Designing a Minibinder Against a Cohnella Helix-Turn-Helix Regulator

A binder for this site had to cover a largely hydrophobic set of helices while accommodating the charged side chains and exposed backbone along its rim. Burying nonpolar surface is favorable, but burying a polar group without a partner is costly. The target was a helix-turn-helix transcriptional regulator from Cohnella, possibly a single domain of it.

Target sequence: MRMLNSYFTSDNQKYEAPNVPINLLNPLFLSFAKHHKLTPRETQVMRILVVEGMRNDDMAAQMHISPKTLKNHLACMMKKTNTYSSRSLQAMFFNYVLRTLLPTA

Starting binder sequence: DISPLEILRKLIEEDDDDVDEEVKKLFKRAVRKIEKKNPNSPKKEILLEFLIVEFANLKKNDDPDFPKFVKEILQKVKKKLSS

The predicted pose of the binder on its target:
Amino acid sequence: MRMLNSYFTSDNQKYEAPNVPINLLNPLFLSFAKHHKLTPRETQVMRILVVEGMRNDDMAAQMHISPKTLKNHLACMMKKTNTYSSRSLQAMFFNYVLRTLLPTA
Amino acid sequence: DISPLEILRKLIEEDDDDVDEEVKKLFKRAVRKIEKKNPNSPKKEILLEFLIVEFANLKKNDDPDFPKFVKEILQKVKKKLSS
Repeated sequence: MRMLNSYFTSDNQKYEAPNVPINLLNPLFLSFAKHHKLTPRETQVMRILVVEGMRNDDMAAQMHISPKTLKNHLACMMKKTNTYSSRSLQAMFFNYVLRTLLPTA
Repeated sequence: DISPLEILRKLIEEDDDDVDEEVKKLFKRAVRKIEKKNPNSPKKEILLEFLIVEFANLKKNDDPDFPKFVKEILQKVKKKLSS
């Protein structure tokens, strides 16, 4: 299954930032969510935040929820992870990925 | 079929000065070390996908502290792959 790679190669003239399903990273999102007790919806927010780098208004539109509902999800995620911003949520996930994927030698 | 490696190389090459040259240099070093470590490792492809996401976010994310965070990540990648 090469869906991610084929999206990145869809057009040489329109080589855009990745806006694709990230199948290889999904297990990392799931294990991160289990560790921090994130709901499935909060995990979806985390995935979009990390993978697409989207502003909150655009994220709410993509998820077909109100900006208030998204703000509530982010607030709950911040409480569960003991963070205070979308940026620190991203930072926590990125450090988790490095710890998991790179050898600890 | 274009691999994650080729995608990342194109992203870096085609960047119109949105990303600082020091950061681009760190990405190029990380890619080179990843290529050397284990060319057939499944972790290599996941790590390259992760770096694609990081580079794309440098172009999209307007947090002024984000480039510093990415430099730290890339230094950690370099350190872990240098053993």

Nothing was assayed; all structures and effects on binding were predicted by a model. The 83-residue binder met the target mainly through helices 3 and 4. Each step altered the incumbent, the best design so far, and substitutions always refer to binder residues.

Step 1. E14->W/F69->V weakened predicted binding. Binder E14 had made no steady contact, whereas F69, on helix 4, had rested against target R87, A91 and F94. Valine may have been too small for that space, but without a reliable pose this remained an inference.

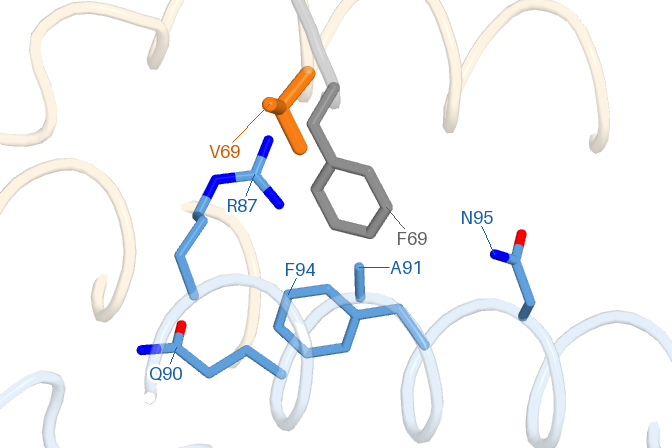
F69->V overlaid on the earlier pose near target R87, A91 and F94, with the old side chain gray, the new one orange and target residues blue. In every panel, a dashed line is a polar contact in that particular model; the text goes by what most predictions agree on, which may be fewer bonds.

Step 2. With E49->K/E54->K/K60->M/S83->T, predicted binding was much weaker. On binder helix 3, E49 had hydrogen-bonded to the backbone of target L25, E54 had touched target F94, and K60 had bonded to the backbone of target E52. The variant could not be placed confidently. Lysine cannot accept a hydrogen bond as glutamate does, which may have contributed.

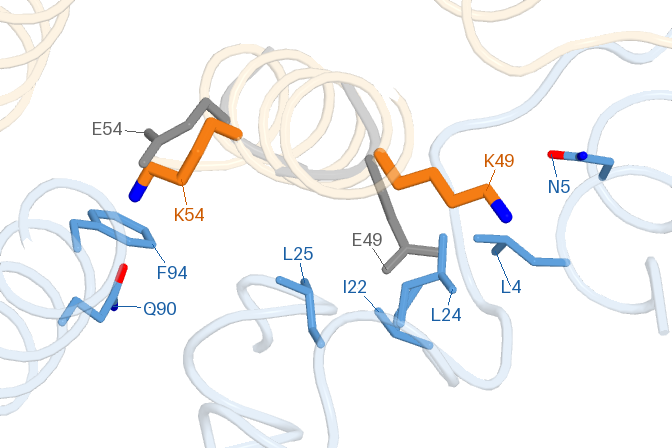
E49->K/E54->K overlaid on the earlier pose near target L24, L25 and F94.

Step 3. D1->N/I46->L/F69->W/K80->E gave weaker predicted binding. Binder I46 had lain against target L24 and L101, and K80 against target L102. No dependable pose emerged to distinguish the effects of altered branching, a larger ring and a reversed charge.

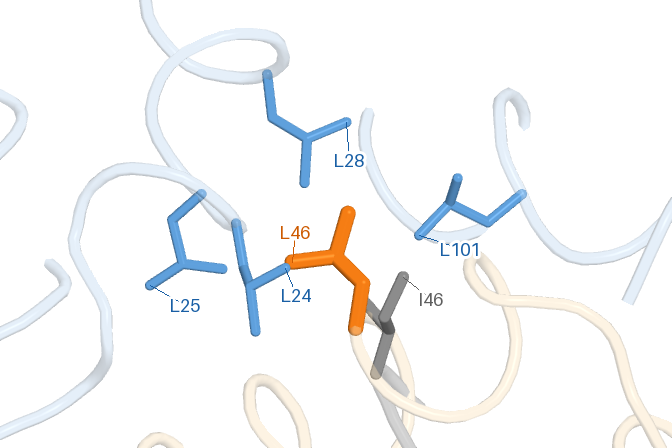
I46->L beside target L24, L25 and L101.

Step 4. Predicted binding was weaker for N57->D/F69->L, and the pose was uncertain. Binder N57, on helix 3, had hydrogen-bonded to the backbone of target V50. Aspartate lacks the amide donor that a backbone carbonyl needs, although losing the ring at binder position 69 could also have been responsible.

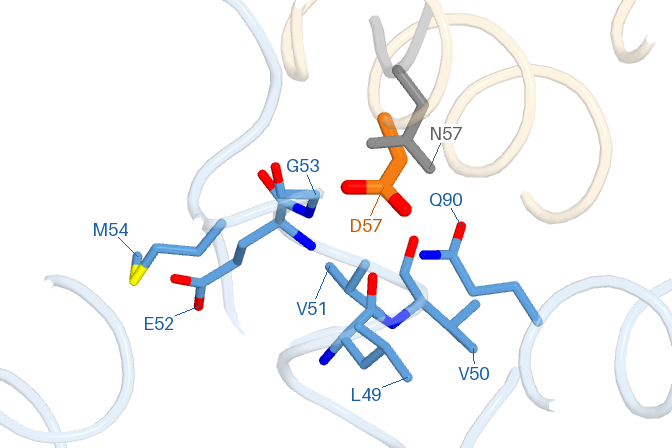
N57->D overlaid on the earlier pose near target V50, G53 and Q90.

Step 5. A56->R/K80->R made predicted binding much stronger, and this design became the incumbent. Binder A56 had only grazed target P18, whereas R56 hydrogen-bonded to the backbone of target V20. On helix 4, R80 retained lysine's packing against target L102, reached T104, and bonded to the backbones of target L98 and L102. Arginine's length and multiple donors plausibly suited these exposed carbonyls. The pose also shifted, so neither substitution could take sole credit.

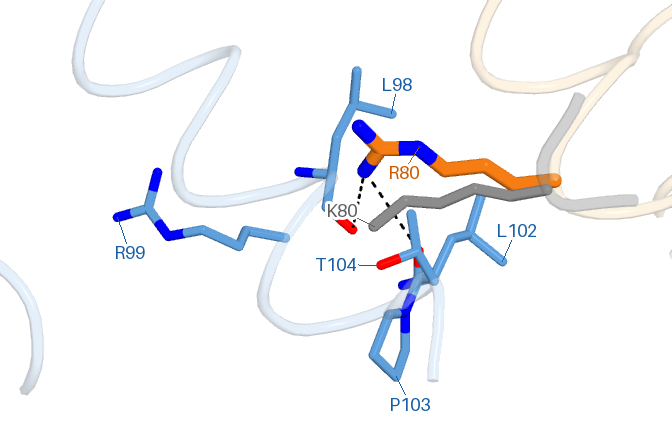
K80->R beside target L98, L102 and T104.

Step 6. K43->Q/N57->T/K76->R/R80->Y left predicted binding much weaker. All four original side chains had made hydrogen bonds: K43 to target L101, N57 to target V50, G53 and Q90, K76 to target N95, and R80 to target L98 and L102. Disturbing them together probably cost polar anchoring, though no trustworthy pose showed how.

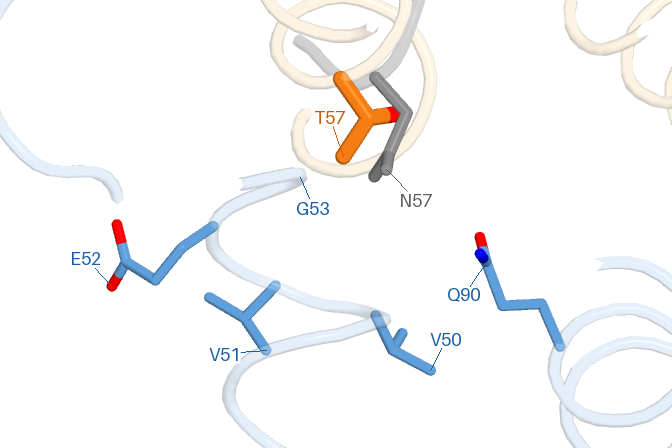
N57->T beside target V50, G53 and Q90.

Step 7. Predicted binding weakened sharply with K43->P/E49->K/F69->V/R80->E, and the placement was unresolved. Binder E49 had bonded to the backbone of target N23, L24 and L25, a role lysine was unlikely to fill. Glutamate likewise could not replace R80 as a donor, and proline may have distorted helix 3.

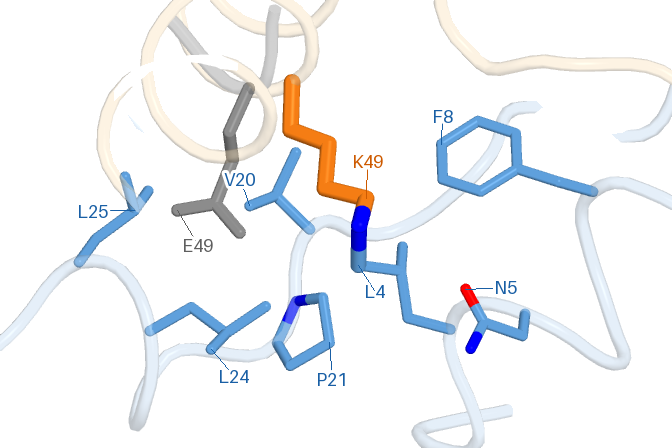
E49->K near target P21, L24 and L25.

Step 8. N57->R/K59->L produced weaker predicted binding. Binder R57 kept the hydrogen bonds to target V50 and Q90 but lost the one to G53, while position 59 made no steady contact before or after. Binder V53 and F66 lost contact with target F94, although I73 gained it. These mixed changes did not clearly explain the result.

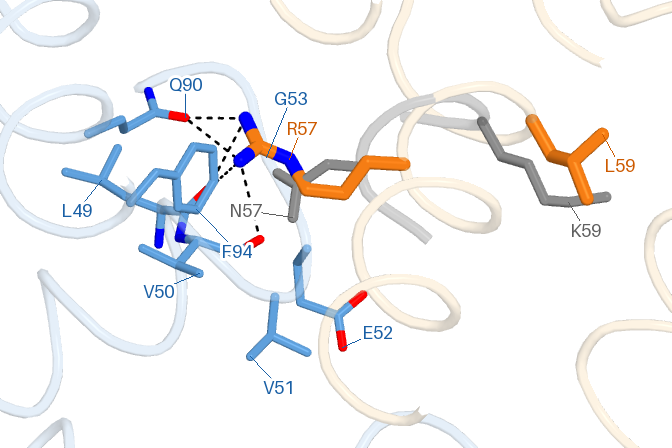
N57->R/K59->L with target V50, G53 and Q90.

Step 9. After N61->D/D63->S, predicted binding was about unchanged. Both positions lay in the binder loop between helices 3 and 4, and both let go of target R87, giving up a hydrogen bond and a salt bridge. Such links may have been worth little because water competes for them, or new packing of binder F66 against target R87 may have compensated.

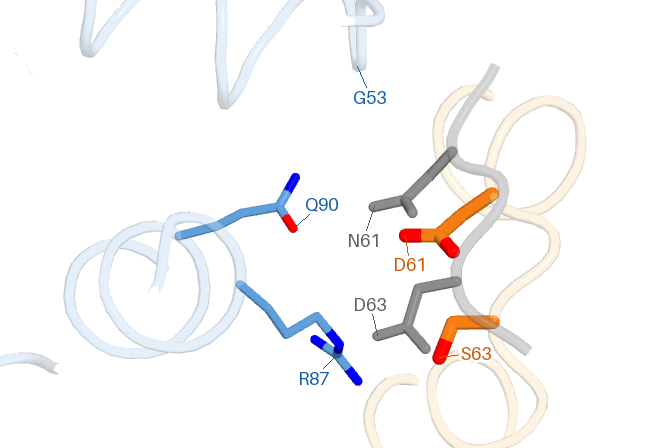
N61->D/D63->S near target R87 and Q90.

Step 10. L48->Y/F50->L made no appreciable difference to predicted binding. Binder position 48 stayed out of the interface. On helix 3, F50 had covered target F94, V97 and L98, and leucine still reached the first two. This patch apparently did not require an aromatic partner.

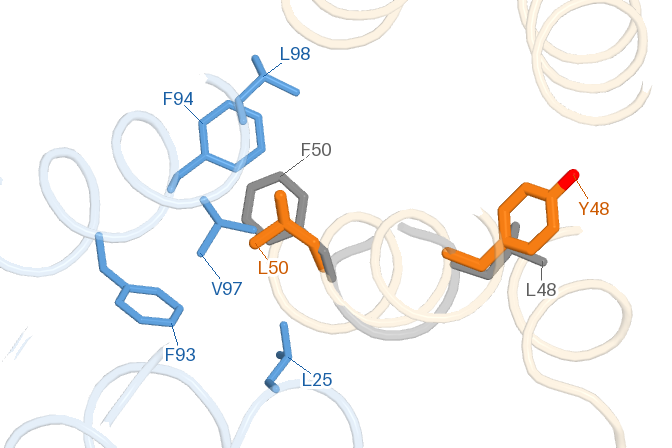
L48->Y/F50->L with target F94, V97 and L98.

Step 11. For L47->M/F50->K, predicted binding was far weaker, with no credible pose. Binder L47 had packed against target L101 and L102, a role methionine could plausibly fill. The likelier cause was lysine, which would bring an unpaired charge into the hydrophobic patch around target F94.

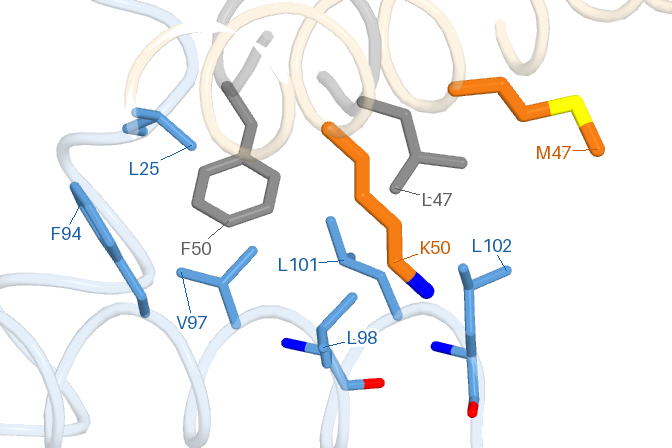
L47->M/F50->K overlaid on the earlier pose near target F94, V97, L101 and L102.

Step 12. F50->L/V53->I/E54->L/N57->Q left predicted binding essentially level. Binder L50, I53 and L54 all touched target F94, and Q57 preserved the hydrogen bonds to target V50 and Q90. This face of helix 3 seemed to tolerate reshaping that kept nonpolar cover and a suitable donor.

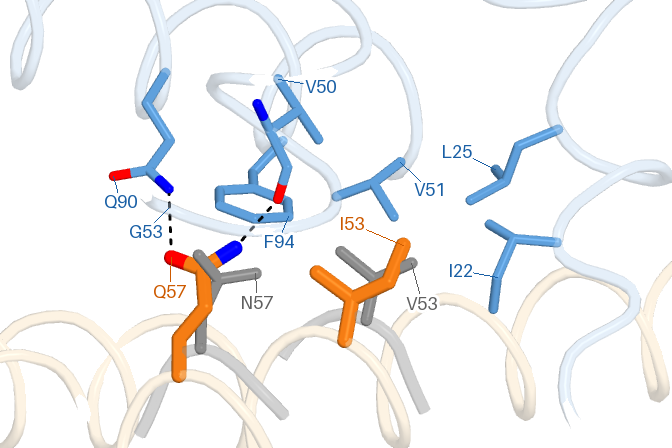
V53->I/N57->Q beside target I22, V50, Q90 and F94.

Step 13. D18->L/F50->L/D63->S/R80->H greatly weakened predicted binding. Binder position 18 stayed clear of the target, L50 touched only target F94, and S63 lost the salt bridge to target R87. H80 packed against target L98 and L102 but made neither of arginine's backbone hydrogen bonds. Since the substitutions at 50 and 63 had been tolerated in other combinations, the shorter histidine was the leading suspect.

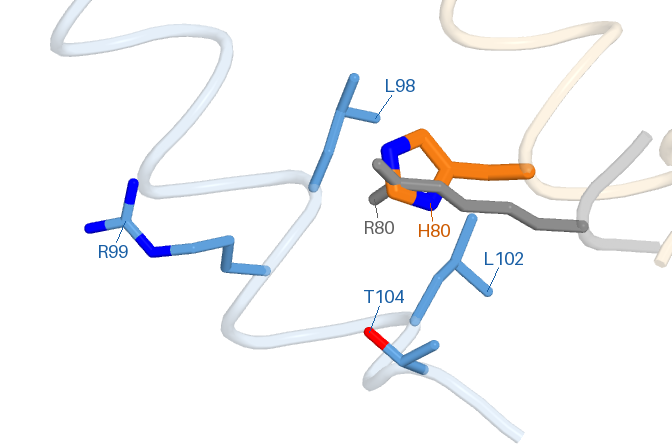
R80->H beside target L98, L102 and T104.

Step 14. Predicted binding held roughly steady with F50->L/N57->K. Binder L50 lay against target L25 and F94. K57 retained the bonds to target V50 and Q90 while its chain packed along target E52 and G53, suggesting that an amine could stand in for the amide.

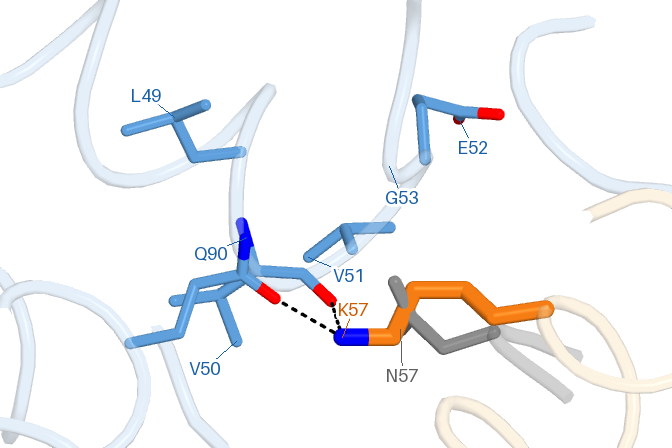
N57->K beside target V50, E52, G53 and Q90.

Step 15. R29->K/F50->L/K59->L/F66->N gave stronger predicted binding and replaced the incumbent. Binder L50 kept phenylalanine's contacts with target F94, V97 and L98, K29 made no steady contact, and L59 just brushed target Y7. On helix 4, position 66 traded packing on target F94 for a hydrogen bond to target R87. The pose shifted, bringing binder L11 onto target F8, and binder E45 and I46 onto target L24. The gain may have come from this overall fit, since no substitution was isolated.

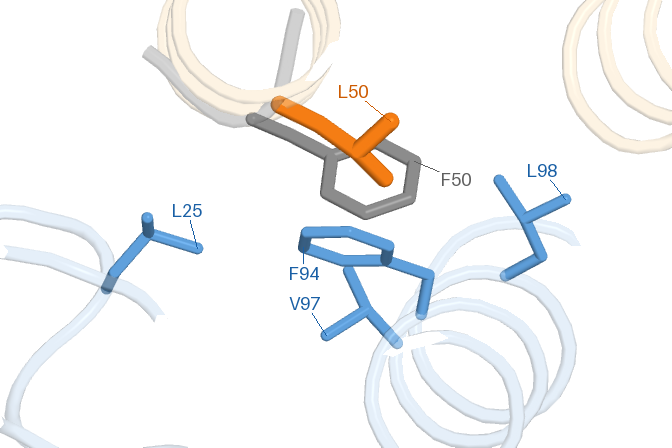
F50->L beside target F94, V97 and L98.

Step 16. N57->R/V77->M left predicted binding much the same. Binder R57 kept the bond to target Q90 and added one to the backbone of target V50, but approached the positive charge of target R87. M77, like valine, packed against target L98. The pose moved again and lost the new contacts with target F8 and L24, so gains and losses may have balanced.

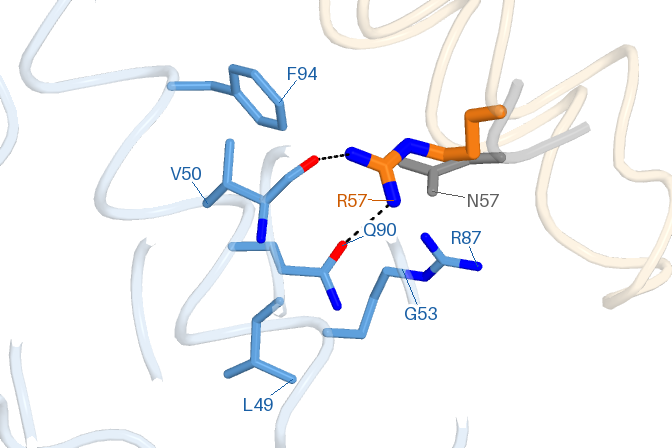
N57->R beside target V50, R87 and Q90.

The best design came from step 15 and also carried the two arginines from step 5. Its modelled interface was confident, and its predicted binding was much stronger than the starting design's.

Final binder sequence: DISPLEILRKLIEEDDDDVDEEVKKLFKKAVRKIEKKNPNSPKKEILLELLIVEFRNLLKNDDPDNPKFVKEILQKVKKRLSS

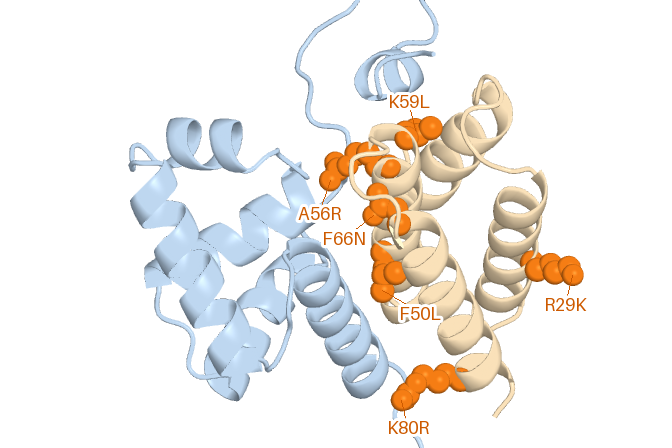
The final complex, with the target pale blue, the binder pale orange and side chains that differ from the start as orange spheres.

The predictions favored a nonpolar center ringed by hydrogen bonds. Binder positions 46, 47, 50, 53, 73, 77 and 81 supplied hydrophobic cover for target L24, F94, V97, L98, L101 and L102, with either leucine or phenylalanine acceptable at 50. At the rim, they favored binder arginines at 56 and 80 to reach target backbone, a donor at least as long as asparagine at 57 near target Q90, and, more tentatively, asparagine at 66 beside target R87.

Because substitutions always came in groups, the warnings were also inferences. The predictions argued against lysine at binder position 49 or 50, aspartate or threonine at 57, replacing F69 with valine, leucine or tryptophan, and exchanging R80 for a side chain unable to keep its hydrogen bonds to the target backbone.